The target is a bacterial DUF4240 domain-containing protein: MDEATFWYLLAQAIELTEEKLEQKQVAEFQDLELANLKKLLSKLGEDELVGFQEIVDYLMDQAYTWPLWGAGYLIRGGLSDDEFTYFRAGLIMRGKEVYEGALSEPDSLADVPEILPCEDFLYLACETYEERSGDGAIYERYRETINLEPAGEPFDEDDETHLRETYPRLWDLYSQE

The starting design is a 63-residue helical minibinder: MSSRREERREELRRFLEEEGDDLEAVLRYYQRQREEVSSAGGLSARDFHYLKQILQRLHRRFR

A model of the two together, with the target as the first chain:
């Protein structure tokens, strides 16, 4: 599966969800989007599921950055290592334009409804593969990469001047709590 | 398959109890899970991703 096909499937899940809900209904939208995406994945063969999971892992590693972590910190009112993992999964579910915009300029997340964590997205293709094959050894079929350190410059969560200067729009929206 | 998966999960749990705070040990365990052929049911998707999360946390903690 190539990345264009990956984003097409995400866009289809979003479009199906938009038939019933608005994106500002963030929790309900995400739950239905995940269910719609599961249905789309259930029609894929094993090789396509492996390819989908490879792209998820790749996009998760590309989003493992200090600048995005700082933005997520402001949006969520704090963001631990595990919470940042689930935040990045939720970001991918918002589609290609939102994802790429956030990586190049994390303050652009001020233009979209709040990003919610989505742990279940991380496992969706793997669990679909396991349900079909009865086998959990999906990893024998693909090469995974892992970044052990976030890219970019670390931030100090207590440095309000830096946070406000780096993320002025997110600061104005989320820092009041 | 489910019996073998339960054995794998128990092995993982015991490993983490003994070595779960040792970054190199966890990294080697993760790499072994990736490299070894296990047709009898390897780690579940959730357990495999849990190892990845542990690795990232340990790396930040002990780098």
């Amino acid at each position: 599966m190539d990345e264009a096909t990956f984003w097409y499937l995400l866009a289809q899940a979003i479009e199906l969800t938009e038939e019933k809900l608005e994106q500002k209904q963030v929790a309900e939208f995400q739950d239905l989007e995940l269910a719609n995406l599961k249905k789309l994945l259930s029609k894929l063969g094993e090789d396509e599921l492996v390819g989908f999971q490879e792209i998820v892992d790749y996009l998760m590693d590309q989003a493992y950055t200090w600048p995005l972590w700082g933005a997520g910190y402001l949006i969520r009112g704090g963001l631990s290592d595990d919470e940042f993992t689930y935040f990045r999964a939720g970001l991918i579910m918002r589609g290609k334009e939102v994802y790429e915009g956030a990586l190049s300029e994390p303050d652009s997340l001020a233009d979209v409804p709040e990003i919610l964590p989505c742990e279940d997205f991380l496992y969706l293709a793997c669990e679909t593969y396991e349900e079909r094959s009865g086998d959990g050894a999906i990893y024998e079929r693909y090469r995974e990469t892992i970044n052990l350190e976030p890219a970019g410059e670390p931030f100090d969560e207590d440095d309000e001047t830096h946070l406000r200067e780096t993320y002025p729009r997110l600061w104005d929206l989320y820092s009041q709590e | 398959m489910s019996s073998r998966r339960e054995e794998r999960r128990e092995e993982l749990r015991r490993f983490l109890e003994e070595e779960g705070d040792d970054l190199e040990a966890v990294l080697r365990y993760y790499q072994r899970q990736r490299e070894e052929v296990s047709s009898a049911g390897g780690l579940s998707a959730r357990d495999f991703h849990y190892l990845k999360q542990i690795l990232q946390r340990l790396h930040r903690r002990f780098r």

The site spans helices and loops of the target. The helices carry acidic residues, including Asp81, Asp82, Asp120 and Glu127, alongside the aromatic Trp69, Tyr86 and Tyr123. A loop from Arg143 to Glu149 mixes charged side chains with the hydrophobic Ile146 and Leu148.

None of these binders has been made or assayed, so all structures and binding effects are predictions. Each trial edits the incumbent, the best binder so far.

## Trial 1

The binder bearing His49→Phe/Gln53→Lys/Arg63→His is predicted to stick to the target about as well as the starting design. Neither can be placed reliably on the target, so contacts offer no explanation. The starting design remains the incumbent.

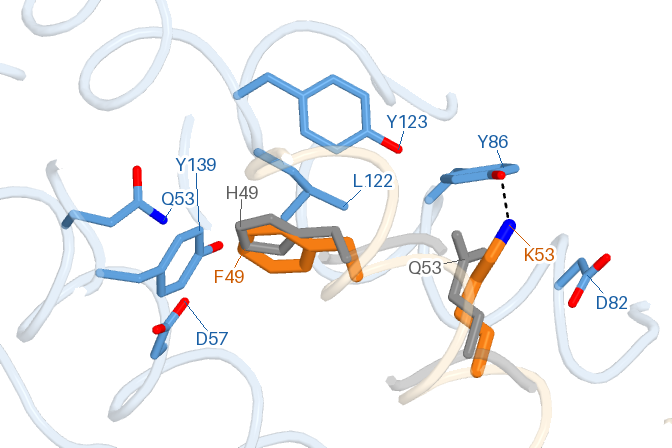
Gln53→Lys/His49→Phe near target Asp82, Tyr86 and Tyr123, with old side chains gray, new ones orange and target residues blue. The close-ups each come from a single predicted structure, whose polar contacts are dashed; the description keeps to bonds found in a majority of the models.

## Trial 2

Following Met1→Glu/Lys52→Pro, the binder is expected to bind less tightly. There is no dependable binding geometry to inspect. Proline may disrupt helix 3, though its effect is not isolated, and both edits are dropped.

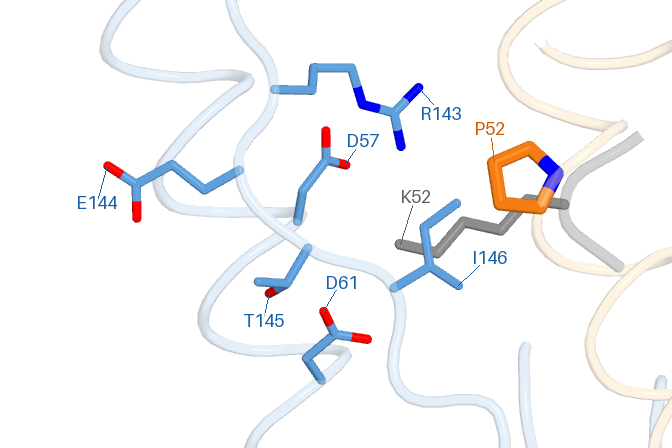
Lys52→Pro near target Asp57, Glu144 and Ile146.

## Trial 3

With Arg46→Asn/Phe48→Leu/Leu55→Gln, the target is predicted to be bound worse than by the incumbent. All three edits lie in helix 3, but placement is uncertain before and after, leaving the cause open. None is kept.

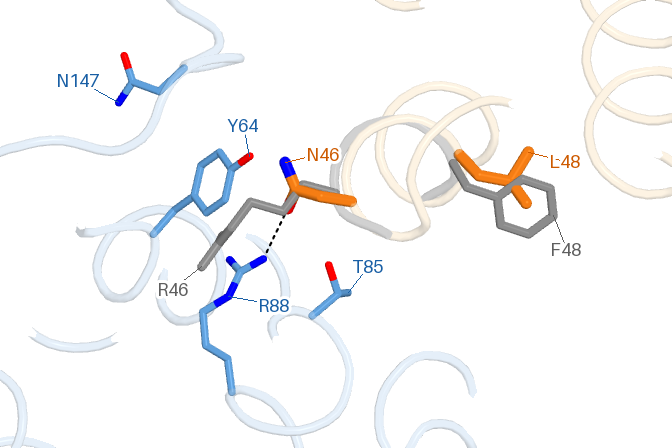
Arg46→Asn/Phe48→Leu near target Tyr64, Thr85 and Asn147, with the old binder laid onto the new pose.

## Trial 4

After Ser39→Asp/His59→Tyr, the modelled binder likely binds tighter, and it now has a defined position on the target. Tyr59, in helix 3, rests against target Leu148 and Glu149, while Asp39, in a loop, makes no lasting contact. This points to the tyrosine, although neither edit is tried alone. Both carry forward.

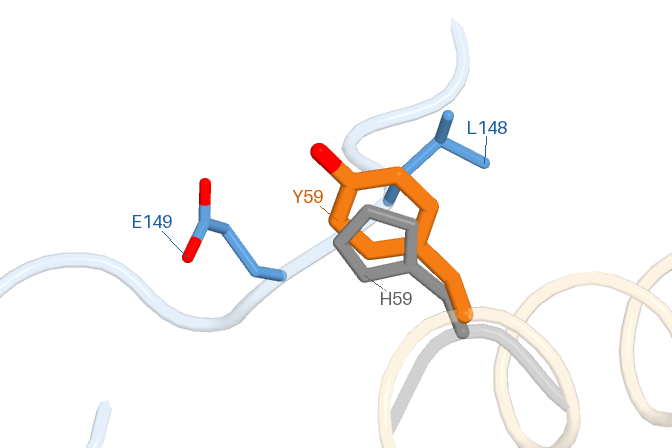
His59→Tyr beside target Leu148 and Glu149.

## Trial 5

Per the model, Tyr30→Phe probably impairs recognition of the target. Tyr30, in helix 2, hydrogen-bonds to target Glu144 and lies against Ile146. Phenylalanine keeps the ring, yet the variant cannot be placed reliably, suggesting that the hydroxyl matters here. Tyrosine stays.

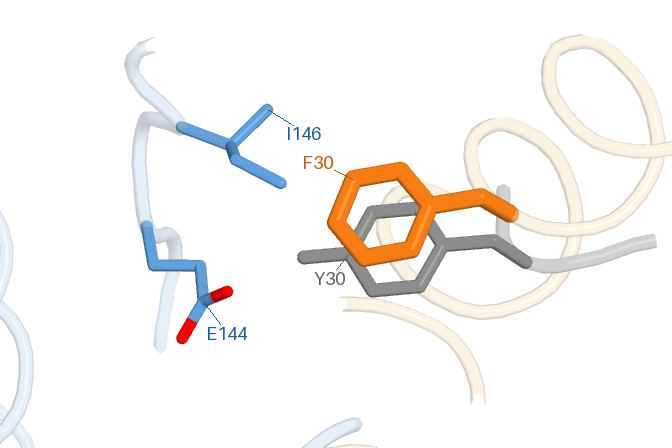
Tyr30→Phe beside target Glu144 and Ile146.

## Trial 6

The binder bearing Lys52→Arg is predicted to hold the target about as well as the incumbent. Lys52, in helix 3, forms salt bridges with target Asp57 and Glu144 and leans on Ile146. Arginine keeps the Glu144 and Ile146 contacts, exchanging the Asp57 bridge for a hydrogen bond to the target's Thr145 backbone. Either long cation seems to fit, and lysine stays.

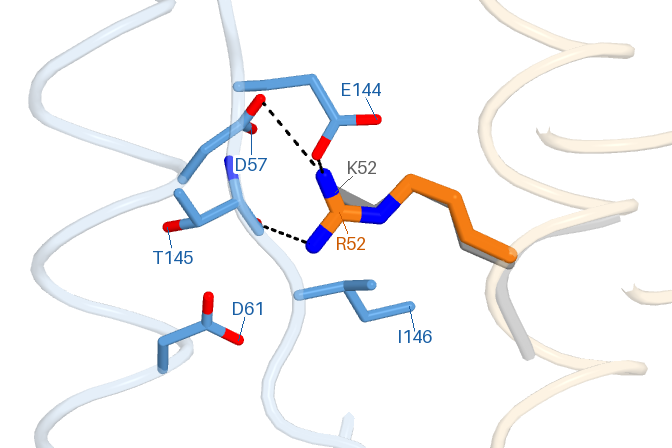
Lys52→Arg among target Asp57, Glu144, Thr145 and Ile146.

## Trial 7

Following Lys52→His/Gln53→Glu/Tyr59→Trp, the binder is expected to bind far less tightly, and its placement becomes uncertain. Histidine probably cannot sustain the salt bridges of Lys52. Binder Gln53 hydrogen-bonds to target Asp82 and Tyr86, so glutamate would face a like charge, while tryptophan adds bulk beside target Leu148. Any of these could contribute, and all are dropped.

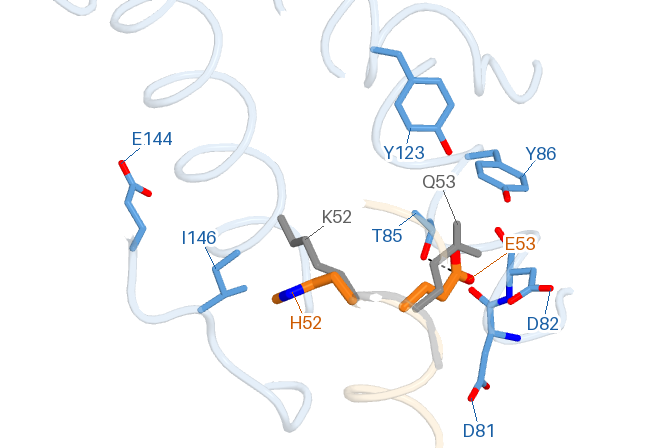
Gln53→Glu/Lys52→His near target Asp82, Tyr86 and Glu144.

## Trial 8

With Leu55→Glu, the target is predicted to be bound worse than by the incumbent. Leu55, in helix 3, makes hydrophobic contact with target Leu148, whereas the variant has no clear binding geometry. A carboxylate is probably a poor partner for that nonpolar side chain. Leucine stays.

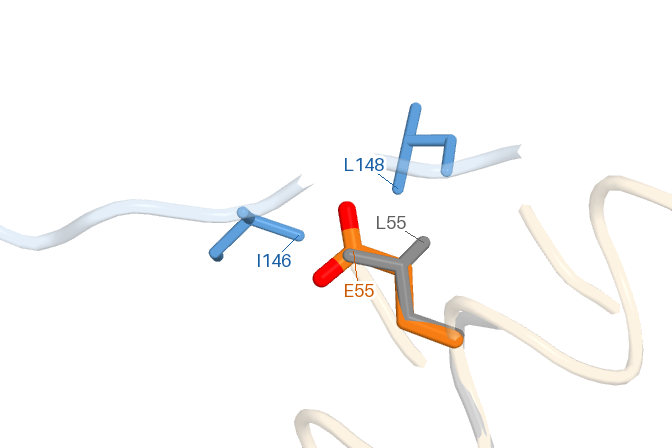
Leu55→Glu beside target Ile146 and Leu148.

## Trial 9

After Tyr30→Val, the modelled binder likely binds more loosely, and its position is unresolved. Valine cannot hydrogen-bond to target Glu144 as tyrosine does, and may be too short to reach Ile146. Together with the phenylalanine result, this suggests that hydrophobicity alone is insufficient. The edit is dropped.

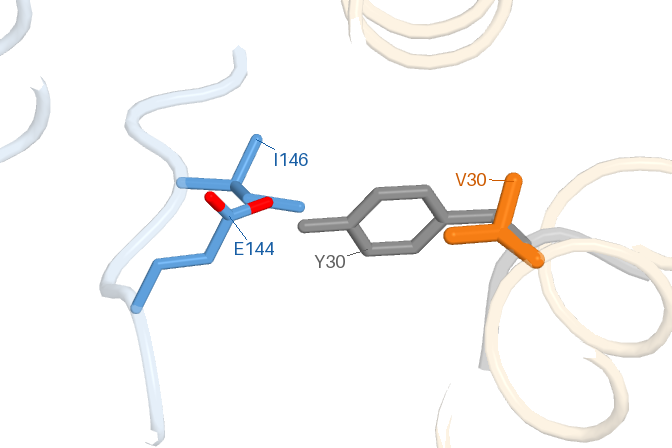
Tyr30→Val beside target Glu144 and Ile146.

## Trial 10

Per the model, Arg46→Asn probably weakens recognition of the target. Arg46, in helix 3, pairs with target Asp120 and Glu127 and lies against Tyr123. The variant has no reliable placement, plausibly because asparagine lacks both the charge and the reach. Arginine stays.

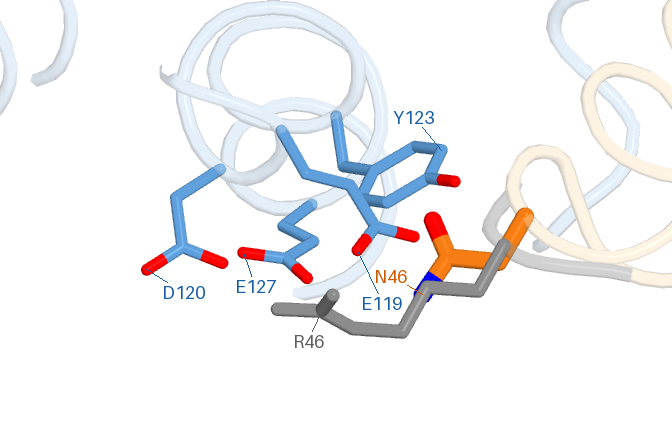
Arg46→Asn near target Asp120, Tyr123 and Glu127.

## Trial 11

The binder bearing Glu35→Trp/Ala40→Ile/His49→Met is predicted to stick far worse than the incumbent, and it cannot be positioned with confidence. Beforehand, Glu35 in helix 2 has no stable partner, Ala40 in a loop grazes target Asp135, and His49 in helix 3 meets target Tyr123. These modest contacts do not explain so large a loss. No edit is kept.

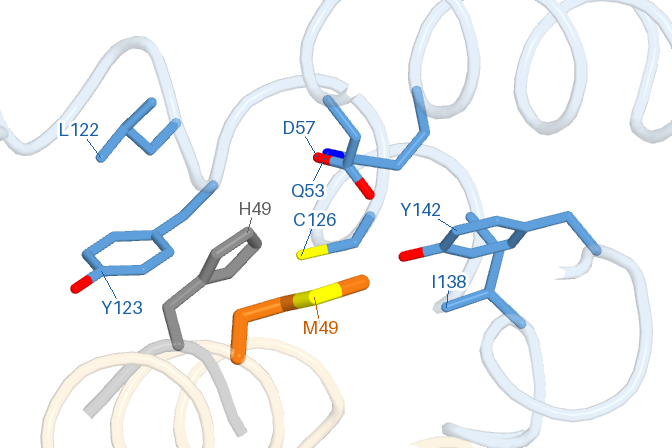
His49→Met near target Leu122, Tyr123 and Cys126.

## Trial 12

Following Met1→Lys/Val37→Gln/Gln56→Trp, the binder is expected to bind much less tightly, with no settled geometry. In the incumbent, Met1 touches target Gly134 and Asp135, and Val37 brushes target Glu140. Gln56, in helix 3, fits against target Tyr64 and Ile146 and hydrogen-bonds to the Asn147 backbone. Tryptophan may crowd that spot, but it is not tested alone. All three are dropped.

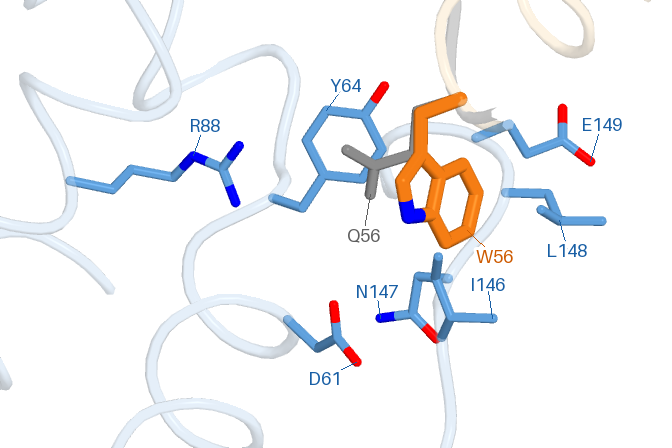
Gln56→Trp near target Tyr64, Ile146 and Asn147, with the variant laid onto the earlier design's pose.

## Trial 13

With Arg57→Lys, the target is predicted to be bound about as well as by the incumbent. Either side chain reaches from helix 3 to touch target Asp81 and form a salt bridge with Asp82, so the shared charge seems sufficient. Binder Arg5 also gains contact with target Asp135. Arg57 stays.

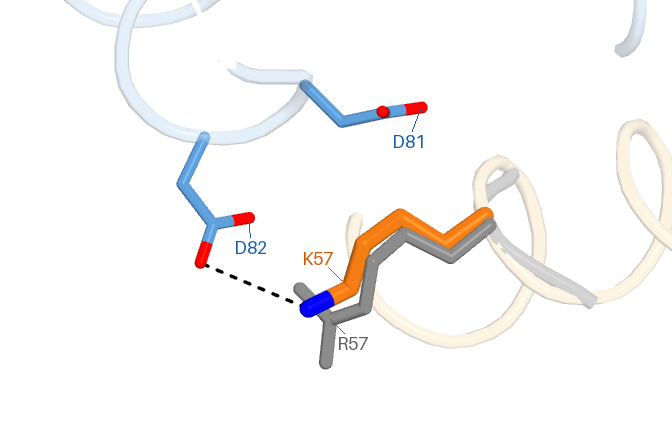
Arg57→Lys beside target Asp81 and Asp82.

## Trial 14

After Tyr30→Leu/Ala45→Arg, the modelled binder likely binds far more loosely, and its placement is uncertain. Leucine lacks the hydroxyl that meets target Glu144. Ala45, in helix 3, sits against target Cys126 with its backbone hydrogen-bonded to target Glu130, so there may be little room for arginine. The effects cannot be separated, and neither edit is kept.

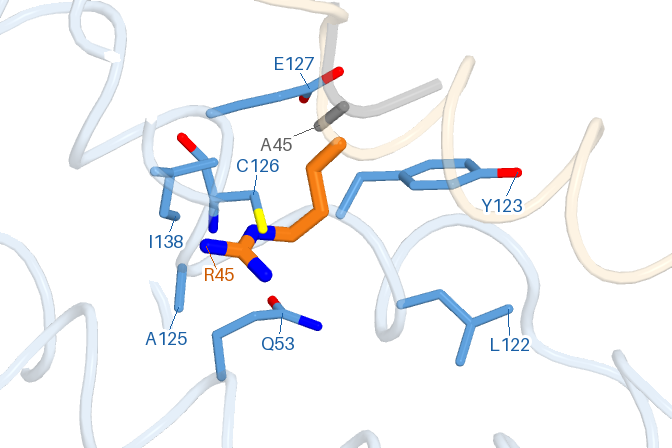
Ala45→Arg near target Tyr123, Cys126 and Glu127, with the variant laid onto the earlier design's pose.

## Trial 15

Per the model, Leu43→Ile/Tyr59→His/Arg60→Tyr probably impairs recognition severely, leaving no trustworthy geometry. In the incumbent, the loop backbone at Leu43 hydrogen-bonds to target Tyr139, while Arg60 in helix 3 lies on target Trp69 and pairs with Asp81. Losing that charge and the Tyr59 packing against target Leu148 could both be costly. The incumbent stands.

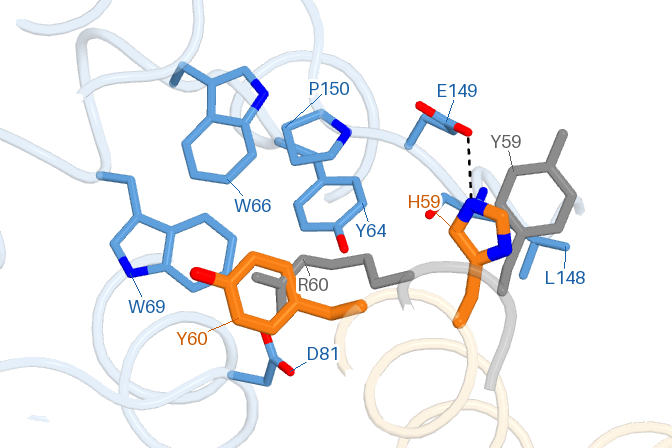
Arg60→Tyr/Tyr59→His near target Trp69, Asp81, Leu148 and Glu149.

## Trial 16

The binder bearing His49→Gln is predicted to stick to the target better than the incumbent. Histidine contacts target Tyr123, whereas glutamine reaches Leu122 as well. Its more flexible side chain may follow this helical surface more closely. The edit carries forward.

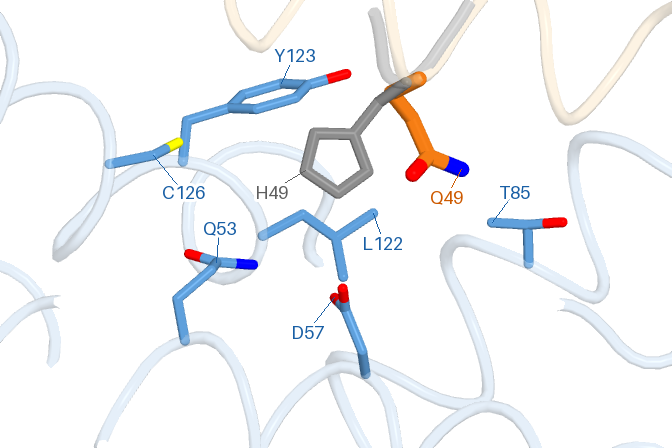
His49→Gln near target Leu122 and Tyr123.

## Trial 17

Following Arg34→Gln/Val37→Ala/Gln53→Asn, the binder is expected to bind more tightly. Arg34, in helix 2, sits near the like charge of target Arg143. Glutamine hydrogen-bonds to that residue instead, plausibly relieving repulsion, and keeps the bond to the target's Glu144 backbone. Loop position 37 shifts from target Glu140 to Tyr139. Asn53 keeps the hydrogen bond to target Tyr86, but only touches Asp82 and leaves Thr85.

Elsewhere, binder Ser38 gains contact with target Tyr139 and Glu140, and Lys52 trades packing against target Glu144 for a bond to the Thr145 backbone. Binder Leu43 and Ala45 lose their backbone hydrogen bonds to the target. No single edit can be credited, and all three carry forward.

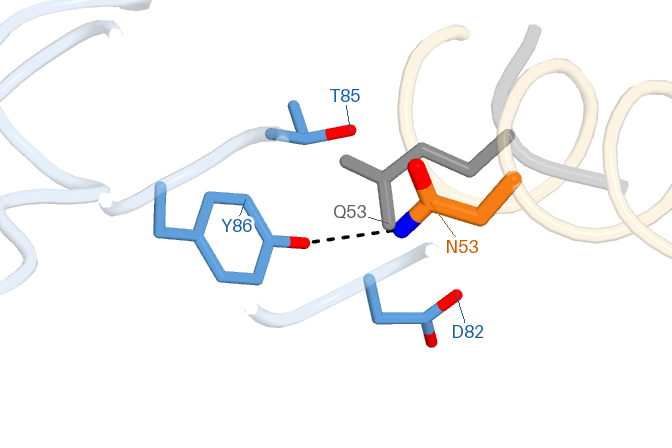
Gln53→Asn beside target Asp82, Thr85 and Tyr86.

## Trial 18

After Glu35→Ala/Lys52→Ala, the modelled binder likely binds far more loosely and loses its defined position. Glu35 has no persistent contact, whereas Lys52 engages target Glu144, Thr145 and Ile146. Removing the lysine is the likelier cause, though it is not isolated. Both edits are dropped.

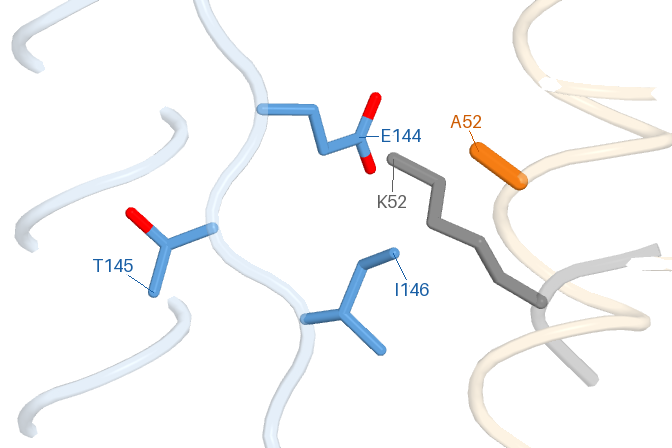
Lys52→Ala beside target Glu144, Thr145 and Ile146.

## The resulting design

The best design overall comes from trial 17: MSSRREERREELRRFLEEEGDDLEAVLRYYQRQQEEASDAGGLSARDFQYLKNILQRLYRRFR

It carries Arg34→Gln/Val37→Ala/Ser39→Asp/His49→Gln/Gln53→Asn/His59→Tyr and is predicted to bind far better than the starting design, with a confidently modelled interface.

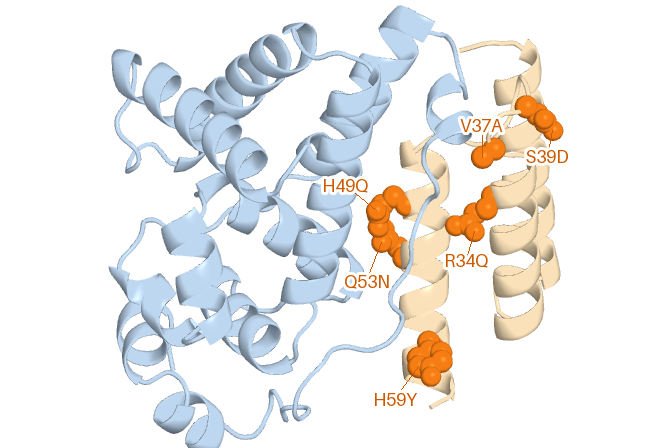
The final complex, with the target pale blue, the binder pale orange and side chains that differ from the start as orange spheres.

## What the target wants

The predictions favor a binder whose helix 3 presents long cations to the target's acids: Arg46 to Asp120 and Glu127, Lys52 to Glu144, Arg57 to Asp82, and Arg60 to Asp81. Lysine and arginine appear interchangeable at 52 and 57.

Along the target's Ile146 to Glu149 stretch, they favor tyrosine at binder positions 30 and 59, leucine at 55 and glutamine at 56. Tyrosine outperforms phenylalanine and valine at 30, although its hydrogen bond is absent from the final model. A neutral amide suits position 49, and amides at 34 and 53 with alanine at 37 are favored as a set.

The predictions argue against an acid at binder position 55 or a short neutral residue at 46. With less certainty, because those edits come in groups, they also disfavor removing the charge at 52 or 60, adding bulk at 45 or 56, and placing like charges opposite target Asp82 or Arg143.